Exploring side chains in a minibinder for RecU

The target is RecU from Inquilinus limosus, a Holliday junction resolvase, the kind of enzyme that cuts four-way DNA junctions. The sequence used here may be just one domain of the protein.

Target sequence: MFEDHFTLMGKAAHVHRITDTAEVRGLNKTGFTKEQPSDFIVTENGVMYYAEVKSSSNPTSFPLSQIERGQRSAMIKQTAAGGLYFLFIHCLTKNIWFKVPAGVVLNAPKASLPWSSLNEYQWSIACKT

The site centres on a helical stretch of the target, where positively charged R69, R72 and K77 accompany S73 and the nonpolar I76 and A80. A second patch runs from L106 and N107 into a loop at A108, P109 and K110.

The starting binder has 74 residues: SYEERARKVEEALRNARRNLIEFLGDPDDIDEEVIRILMAILERILKEHGGLASEKLKKKVRKALAEAEEVLAQ

Co-folded model of the target and the binder:
Amino acid sequence: MFEDHFTLMGKAAHVHRITDTAEVRGLNKTGFTKEQPSDFIVTENGVMYYAEVKSSSNPTSFPLSQIERGQRSAMIKQTAAGGLYFLFIHCLTKNIWFKVPAGVVLNAPKASLPWSSLNEYQWSIACKT
Amino acid sequence: SYEERARKVEEALRNARRNLIEFLGDPDDIDEEVIRILMAILERILKEHGGLASEKLKKKVRKALAEAEEVLAQ
Repeated sequence: MFEDHFTLMGKAAHVHRITDTAEVRGLNKTGFTKEQPSDFIVTENGVMYYAEVKSSSNPTSFPLSQIERGQRSAMIKQTAAGGLYFLFIHCLTKNIWFKVPAGVVLNAPKASLPWSSLNEYQWSIACKT
Repeated sequence: SYEERARKVEEALRNARRNLIEFLGDPDDIDEEVIRILMAILERILKEHGGLASEKLKKKVRKALAEAEEVLAQ
């Protein structure tokens, strides 16, 4: 899981999972739903950012249709305010992670991001050694 | 080069226009803050770099801006 990658890093990050509106439904009176900007807020080496986690088994590209309207809104707002938003994408066929800035997503010329276009954003967790 | 700058300006206009149209597409779920941000981006590019973009693209951008203004006036 995404959190497990940060745990394996050891010490440099704090990962806060944003409360899912489904968890609030158990109270019934809080059935009001609000779109979440992302799955997580992360503080890494003193820098705080929103983090959204996606995965795809597509062998050539990541389909942008996996990004929800509320997430896209949050990317636009955060970027305009000078804040940081990353999309962490797991390429399941190659078992490679990418840490992709929101600007790359928002400025994508097509409905998908070829895996080859993301190589500079390849993200790995130092598991040991 | 002039050609590289022109291509970058046109890509920026196309991308911001596409995002704006997407957010205008559901009139019952209008995020005014996002729409205003996208409009400001398009207006700034047109004002500062409009000479590098085709008139056809600029016409499409102005049409999207006018549509956004109508939506926000409601």

It meets the site with its first two helices and the loop between them. Each variant is made from, and compared with, the best design so far, called the baseline. All structures and outcomes here are computed rather than measured, so real binding may differ.

Variant 1. Swapping I to L at position 37, in the binder's second helix, is predicted to diminish binding sharply. I37 rests against the target's I76, K77 and A80, whereas the leucine version cannot be placed reliably on the target. The two side chains are equal in size and both nonpolar, but they branch at different points, which suggests that shape matters here. I37 stays.

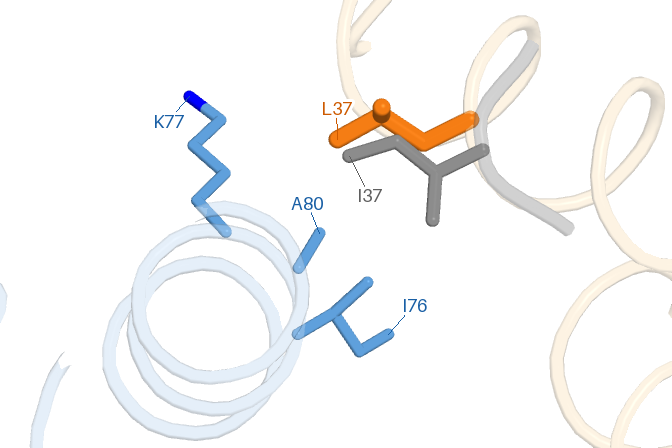
I to L at position 37 beside target I76, K77 and A80, with the old side chain gray, the new one orange and the target's residues blue. Throughout, dashed lines are the polar contacts of just the one model drawn; a bond that most other predictions lack is treated as absent in the text.

Variant 2. Two swaps come together, D to Q at loop position 26 and L to V at position 38 in the second helix, and predicted affinity decreases. D26 only grazes the target's R69, while L38 lies against its I76. The new arrangement is uncertain, and this pair alone cannot separate the loss of a negative charge from the shortening of a nonpolar side chain. Neither swap is kept.

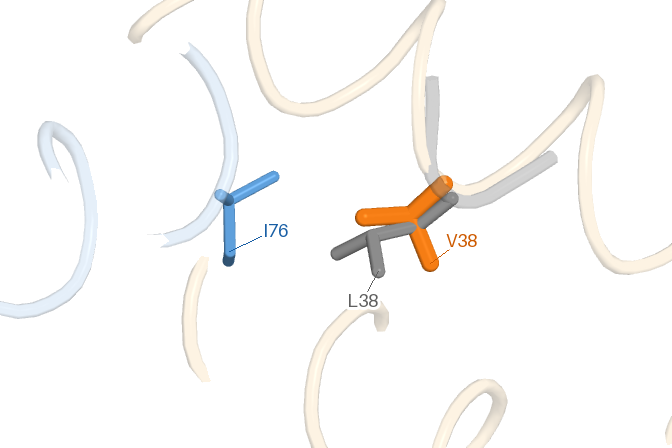
L to V at position 38, shown with target I76.

Variant 3. Changing E to P at position 33, in the second helix, is predicted to be harmless, with no clear gain. E33 leans on the target's K77 and forms a salt bridge with it. Proline has no charge and hardly reaches K77, while binder D31 picks up a hydrogen bond to target S73. The salt bridge may be dispensable, or the new bond may compensate. The baseline is unchanged.

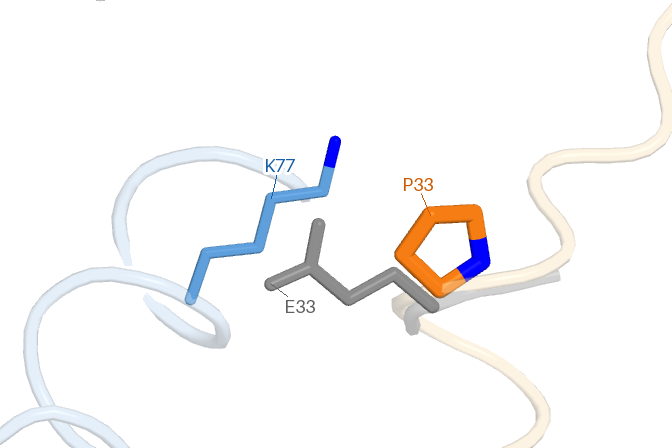
E to P at position 33, shown with target K77.

Variant 4. Replacing V with F at position 34, also in the second helix, is expected to hurt. Valine nestles against the target's S73, I76 and K77, in the middle of the site. With phenylalanine there is no dependable model of the complex. A plausible reading is that the ring needs more room than this spot offers, so valine remains.

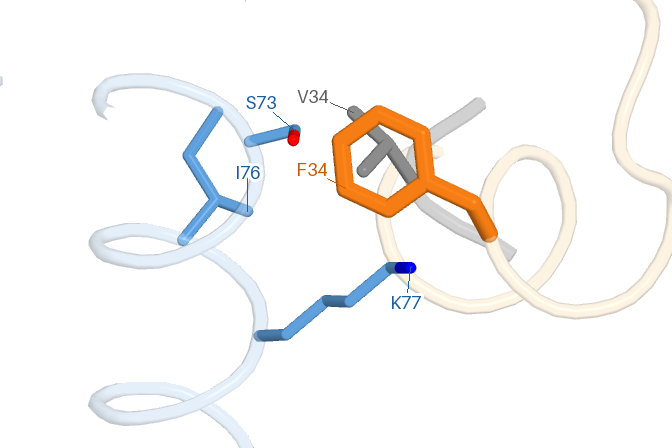
V to F at position 34, beside target S73, I76 and K77.

Variant 5. With V to Q at position 34, predicted affinity decreases steeply. No trustworthy structure emerges to show what becomes of valine's contacts with target S73, I76 and K77. Glutamine is longer and polar, so it may crowd the interface while also burying an amide that would otherwise bond to water. The swap is dropped.

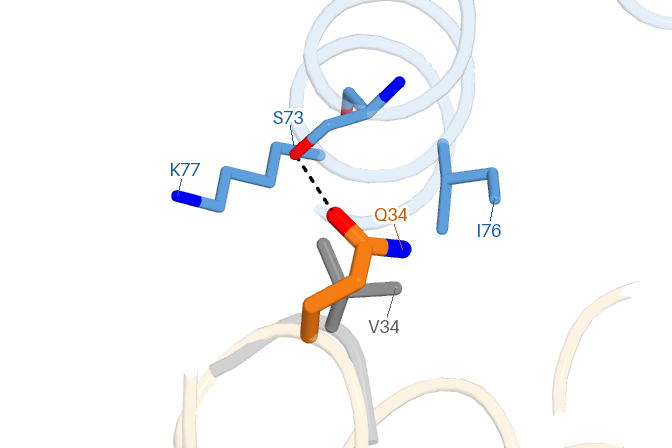
V to Q at position 34, beside target S73, I76 and K77.

Variant 6. On its own, L to V at position 38 is predicted to be harmful. The binder's placement becomes uncertain, but the shorter valine may fail to reach target I76 as leucine does, and it is also less suited to a helix. This swap could therefore account for the decline in variant 2 without any contribution from position 26. L38 is retained.

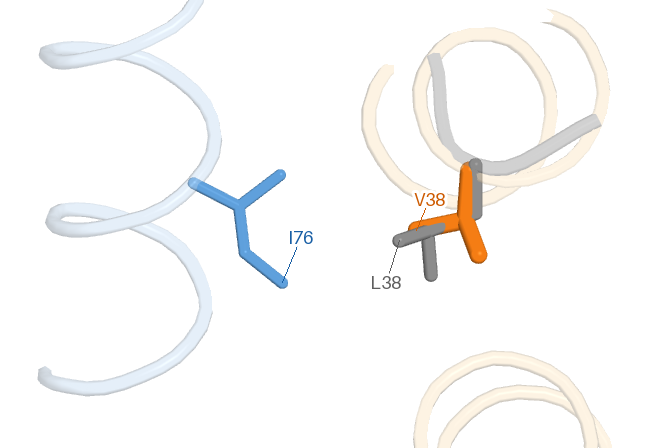
L to V at position 38, next to target I76.

Variant 7. Swapping N to P at position 15, in the first helix, is predicted to boost binding. Asparagine touches the target's N107 and forms a hydrogen bond to its backbone. Proline gives up that bond but stays in contact. Although proline often disrupts helices, its compact, rigid ring may fit this surface or favor a useful local backbone shape. P15 joins the baseline.

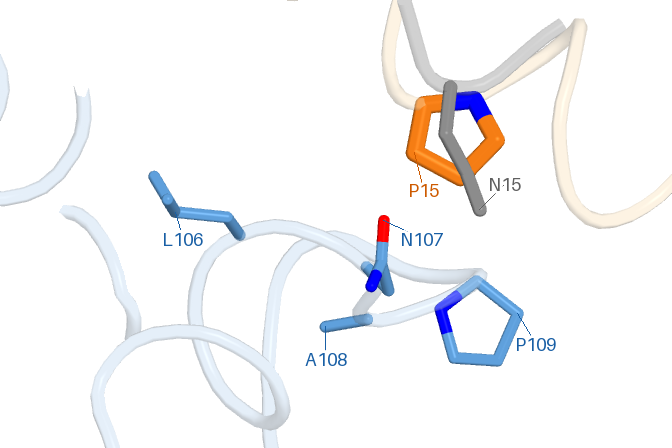
N to P at position 15, with target L106, N107, A108 and P109.

Variant 8. Changing the new P to K at position 15 is expected to hurt badly. Proline sits against target N107, while the lysine version has no well-defined position on the target. A long, flexible side chain may fit poorly here, and a positive charge may be unwelcome at a site already rich in lysine and arginine. The baseline keeps proline.

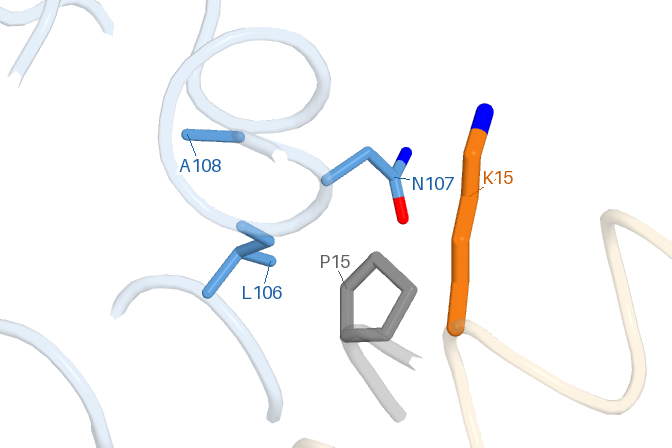
P to K at position 15, with target L106, N107 and A108.

Variant 9. An E to Y swap at position 33 is predicted to diminish binding. Tyrosine still lies against target K77 but cannot make the salt bridge, and binder D31 gains a hydrogen bond to target S73. Variant 3 makes the same exchange of bonds at no apparent cost, so these contacts do not explain the decline. The ring's bulk may play a part. E33 stays.

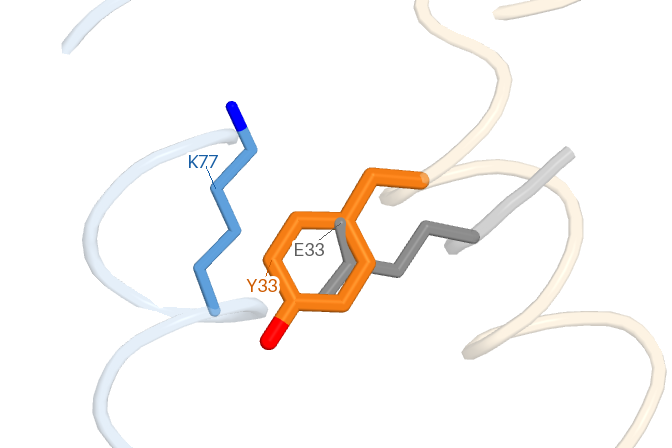
E to Y at position 33, next to target K77.

Variant 10. Going from V to W at position 34 is predicted to be very harmful. Tryptophan contacts target I76, K77 and A80 in place of valine's S73, I76 and K77, and the binder shifts. Its N19 loses a hydrogen bond to the backbone of target L106, and its F23 loses both packing and a backbone hydrogen bond with target R69. Binder E11 now meets target P109, and binder R18 bonds to the backbone of target K110 but also comes near the like-charged R72. The large ring appears to push the interface out of alignment, and it is not kept.

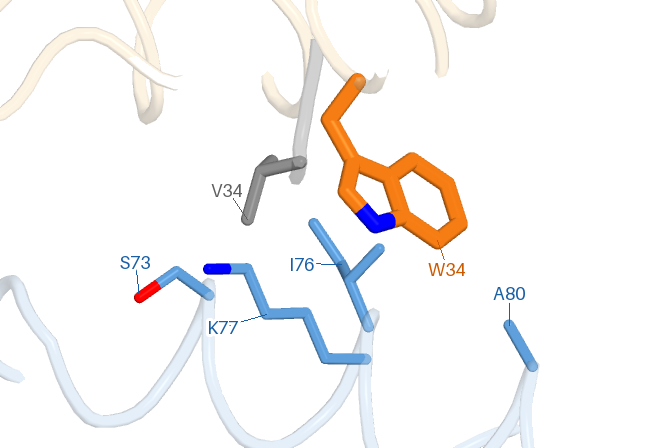
V to W at position 34, among target S73, I76, K77 and A80.

Variant 11. Pairing V to A at position 34 with A to G at position 68, in the third helix, is expected to help. Alanine only brushes target S73, I76 and K77, where valine makes fuller contact. Binder D31 gains a hydrogen bond to S73, while binder F23 loses its backbone hydrogen bond to target R69. Position 68 has no consistent contact with the target before or after. Relief of crowding at 34 would fit the earlier variants, but neither swap is tested alone. Both enter the baseline.

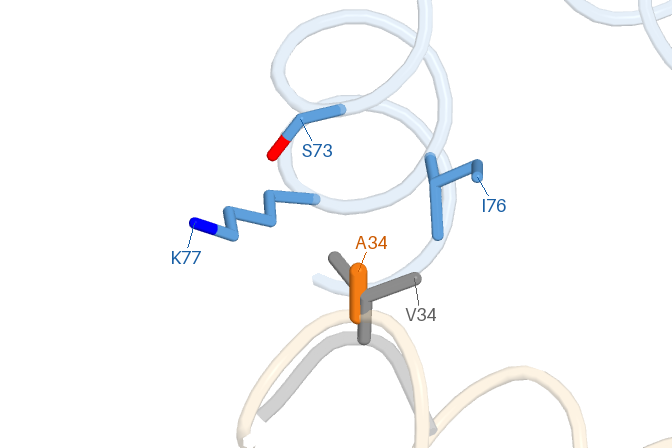
V to A at position 34, beside target S73, I76 and K77.

Variant 12. When D to T at loop position 31 accompanies I to M at position 37, predicted affinity decreases greatly. D31 has a hydrogen bond to target S73 and a salt bridge to K77, and I37 covers target I76, K77 and A80. Threonine removes the charge, and methionine replaces a branched side chain with a flexible one. Either could be responsible, and the modelled complex is too uncertain to say more. Both are discarded.

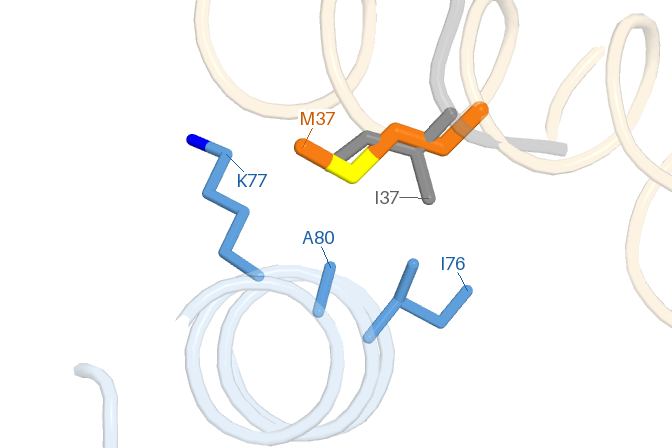
I to M at position 37, beside target I76, K77 and A80.

Variant 13. Swapping E to Y at position 22, in the first helix, is predicted to be helpful. Glutamate contacts target R72 and forms a salt bridge with it, whereas tyrosine lies against both R69 and R72. Aromatic rings can pair well with arginine's flat, charged end, and this broader contact may be worth more than the salt bridge. Y22 is carried forward.

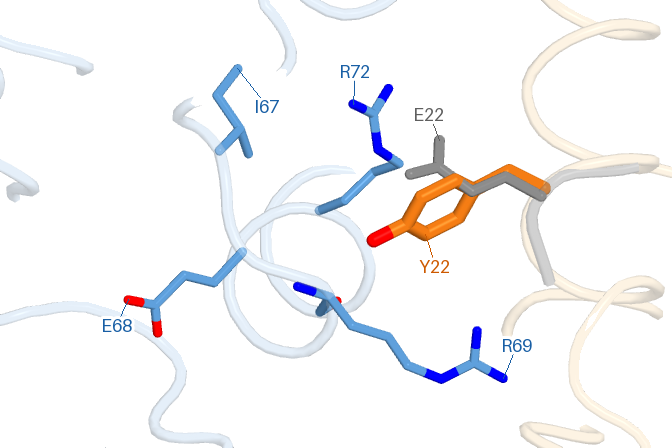
E to Y at position 22, with target I67, E68, R69 and R72.

Variant 14. With L to M at position 38, predicted affinity is about the same. Both side chains rest on target I76. Set beside the valine result, this suggests that the position needs a nonpolar side chain with enough reach, while allowing some freedom of shape. The baseline keeps leucine.

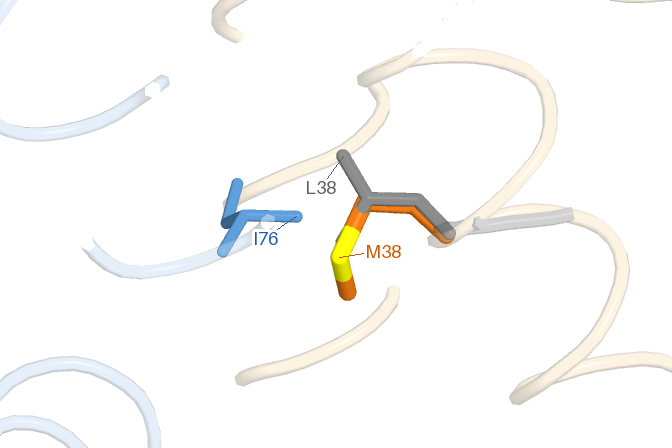
L to M at position 38, next to target I76.

Variant 15. The E to P swap at position 33 returns on the current baseline and is again predicted to be harmless. Proline now sits against target K77, though without a salt bridge. Binder D31 already bonds to target S73, so no newly gained bond offsets the loss, strengthening the case that this salt bridge adds little. With nothing gained, E33 remains.

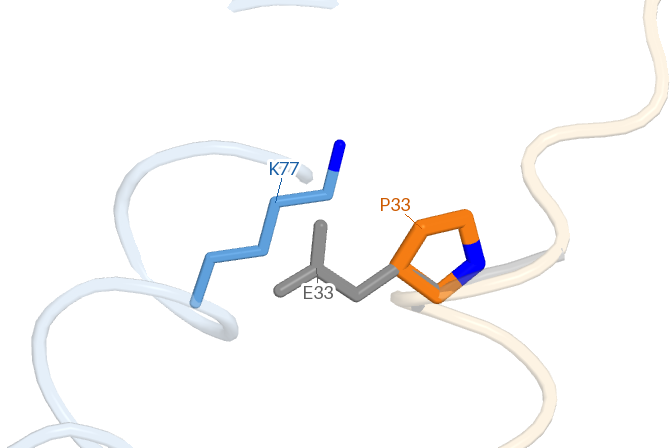
E to P at position 33, beside target K77.

Variant 16. Combining D to G at loop position 29 with L to F at position 38 is predicted to diminish binding severely. Although D29 lies near the target's like-charged E35, it holds target R69 through packing, a salt bridge and a backbone hydrogen bond. Glycine removes that side chain and may loosen the loop, while phenylalanine may be too bulky where leucine meets target I76. Without a reliable structure or separate tests, the blame cannot be divided. Neither swap is adopted.

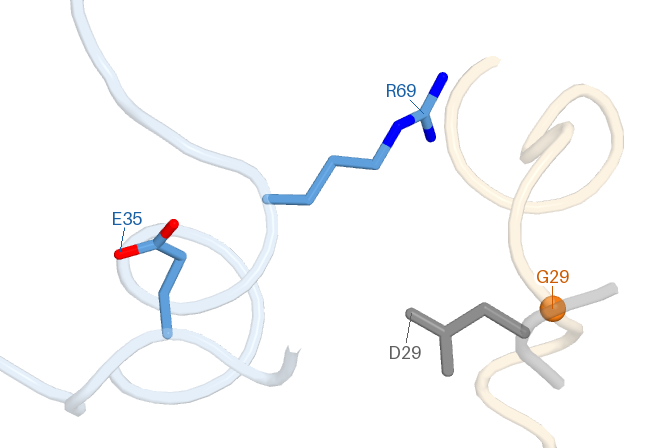
D to G at position 29, shown with target E35 and R69.

Variant 17. Changing P to Q at position 15 is expected to hurt. Glutamine keeps the contact with target N107 and restores the hydrogen bond to its backbone that asparagine originally made. Both amides thus fare worse than proline despite the extra bond, which points to shape or rigidity as the more valuable feature. P15 stays.

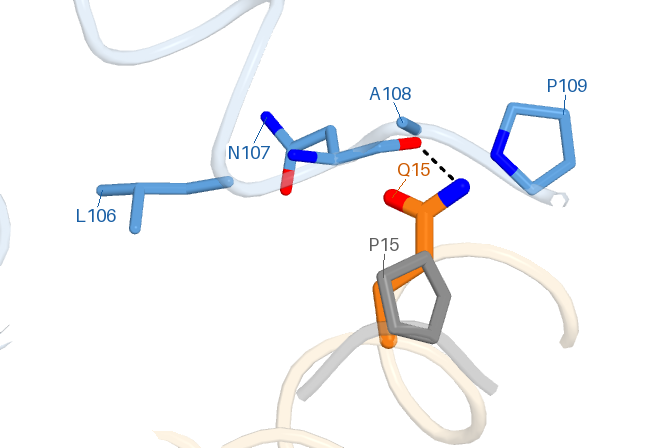
P to Q at position 15, with target L106, N107, A108 and P109.

Variant 18. Replacing E with S at position 33 leaves predicted affinity essentially unchanged. Serine loses the salt bridge to target K77 and makes only a glancing contact with it. As with proline, a small uncharged residue seems sufficient, perhaps because binder D31 already pairs with that lysine. The baseline stands.

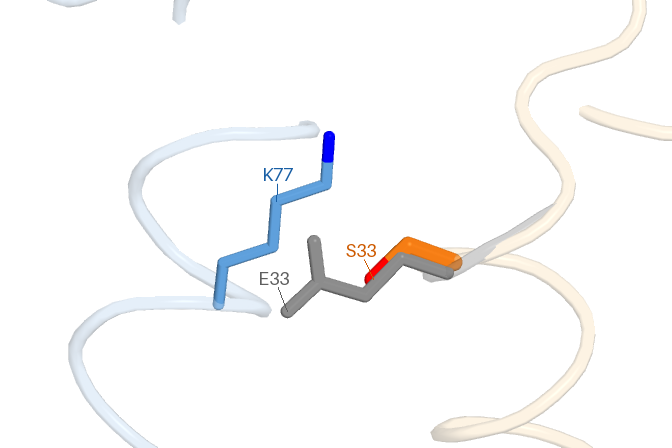
E to S at position 33, next to target K77.

The best design overall is variant 13, whose predicted binding is far better than that of the start and whose interface is modelled with confidence. It carries N to P at position 15, E to Y at 22, V to A at 34 and A to G at 68.

Final sequence: SYEERARKVEEALRPARRNLIYFLGDPDDIDEEAIRILMAILERILKEHGGLASEKLKKKVRKALAEGEEVLAQ

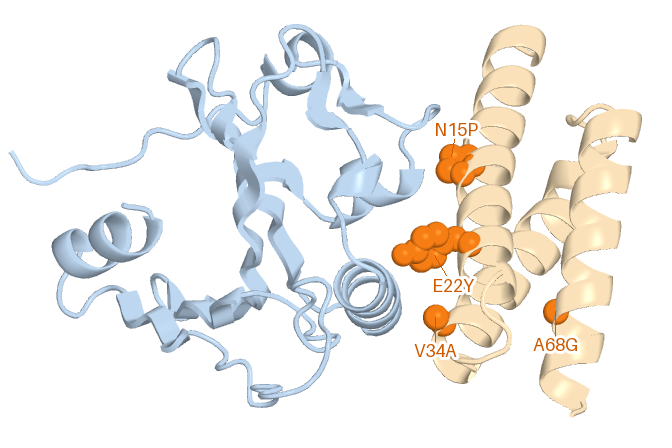
The whole final complex, with the target pale blue, the binder pale orange and the side chains that differ from the start as orange spheres.

For this target, the predictions favor a nonpolar core around its I76, supplied by binder F23, I37 and L38. Isoleucine is preferred to leucine at 37, while 38 accepts leucine or methionine and does worse with valine. Position 34 appears to need a small side chain: alanine does best, though only tested alongside G68, and phenylalanine, glutamine and tryptophan are best avoided.

Around that core, the predictions favor tyrosine at binder position 22, against target R69 and R72, and proline at 15, against target N107, in preference to asparagine, glutamine or especially lysine. The binder's acidic D29 and D31 pair with target R69 and K77 and seem worth keeping, although each is changed only alongside another swap. Binder R18 and N19 bond to the target backbone at A108 and L106, but like F23 they are never varied. Position 33 is more forgiving, accepting glutamate, proline or serine, though tyrosine there is expected to hurt.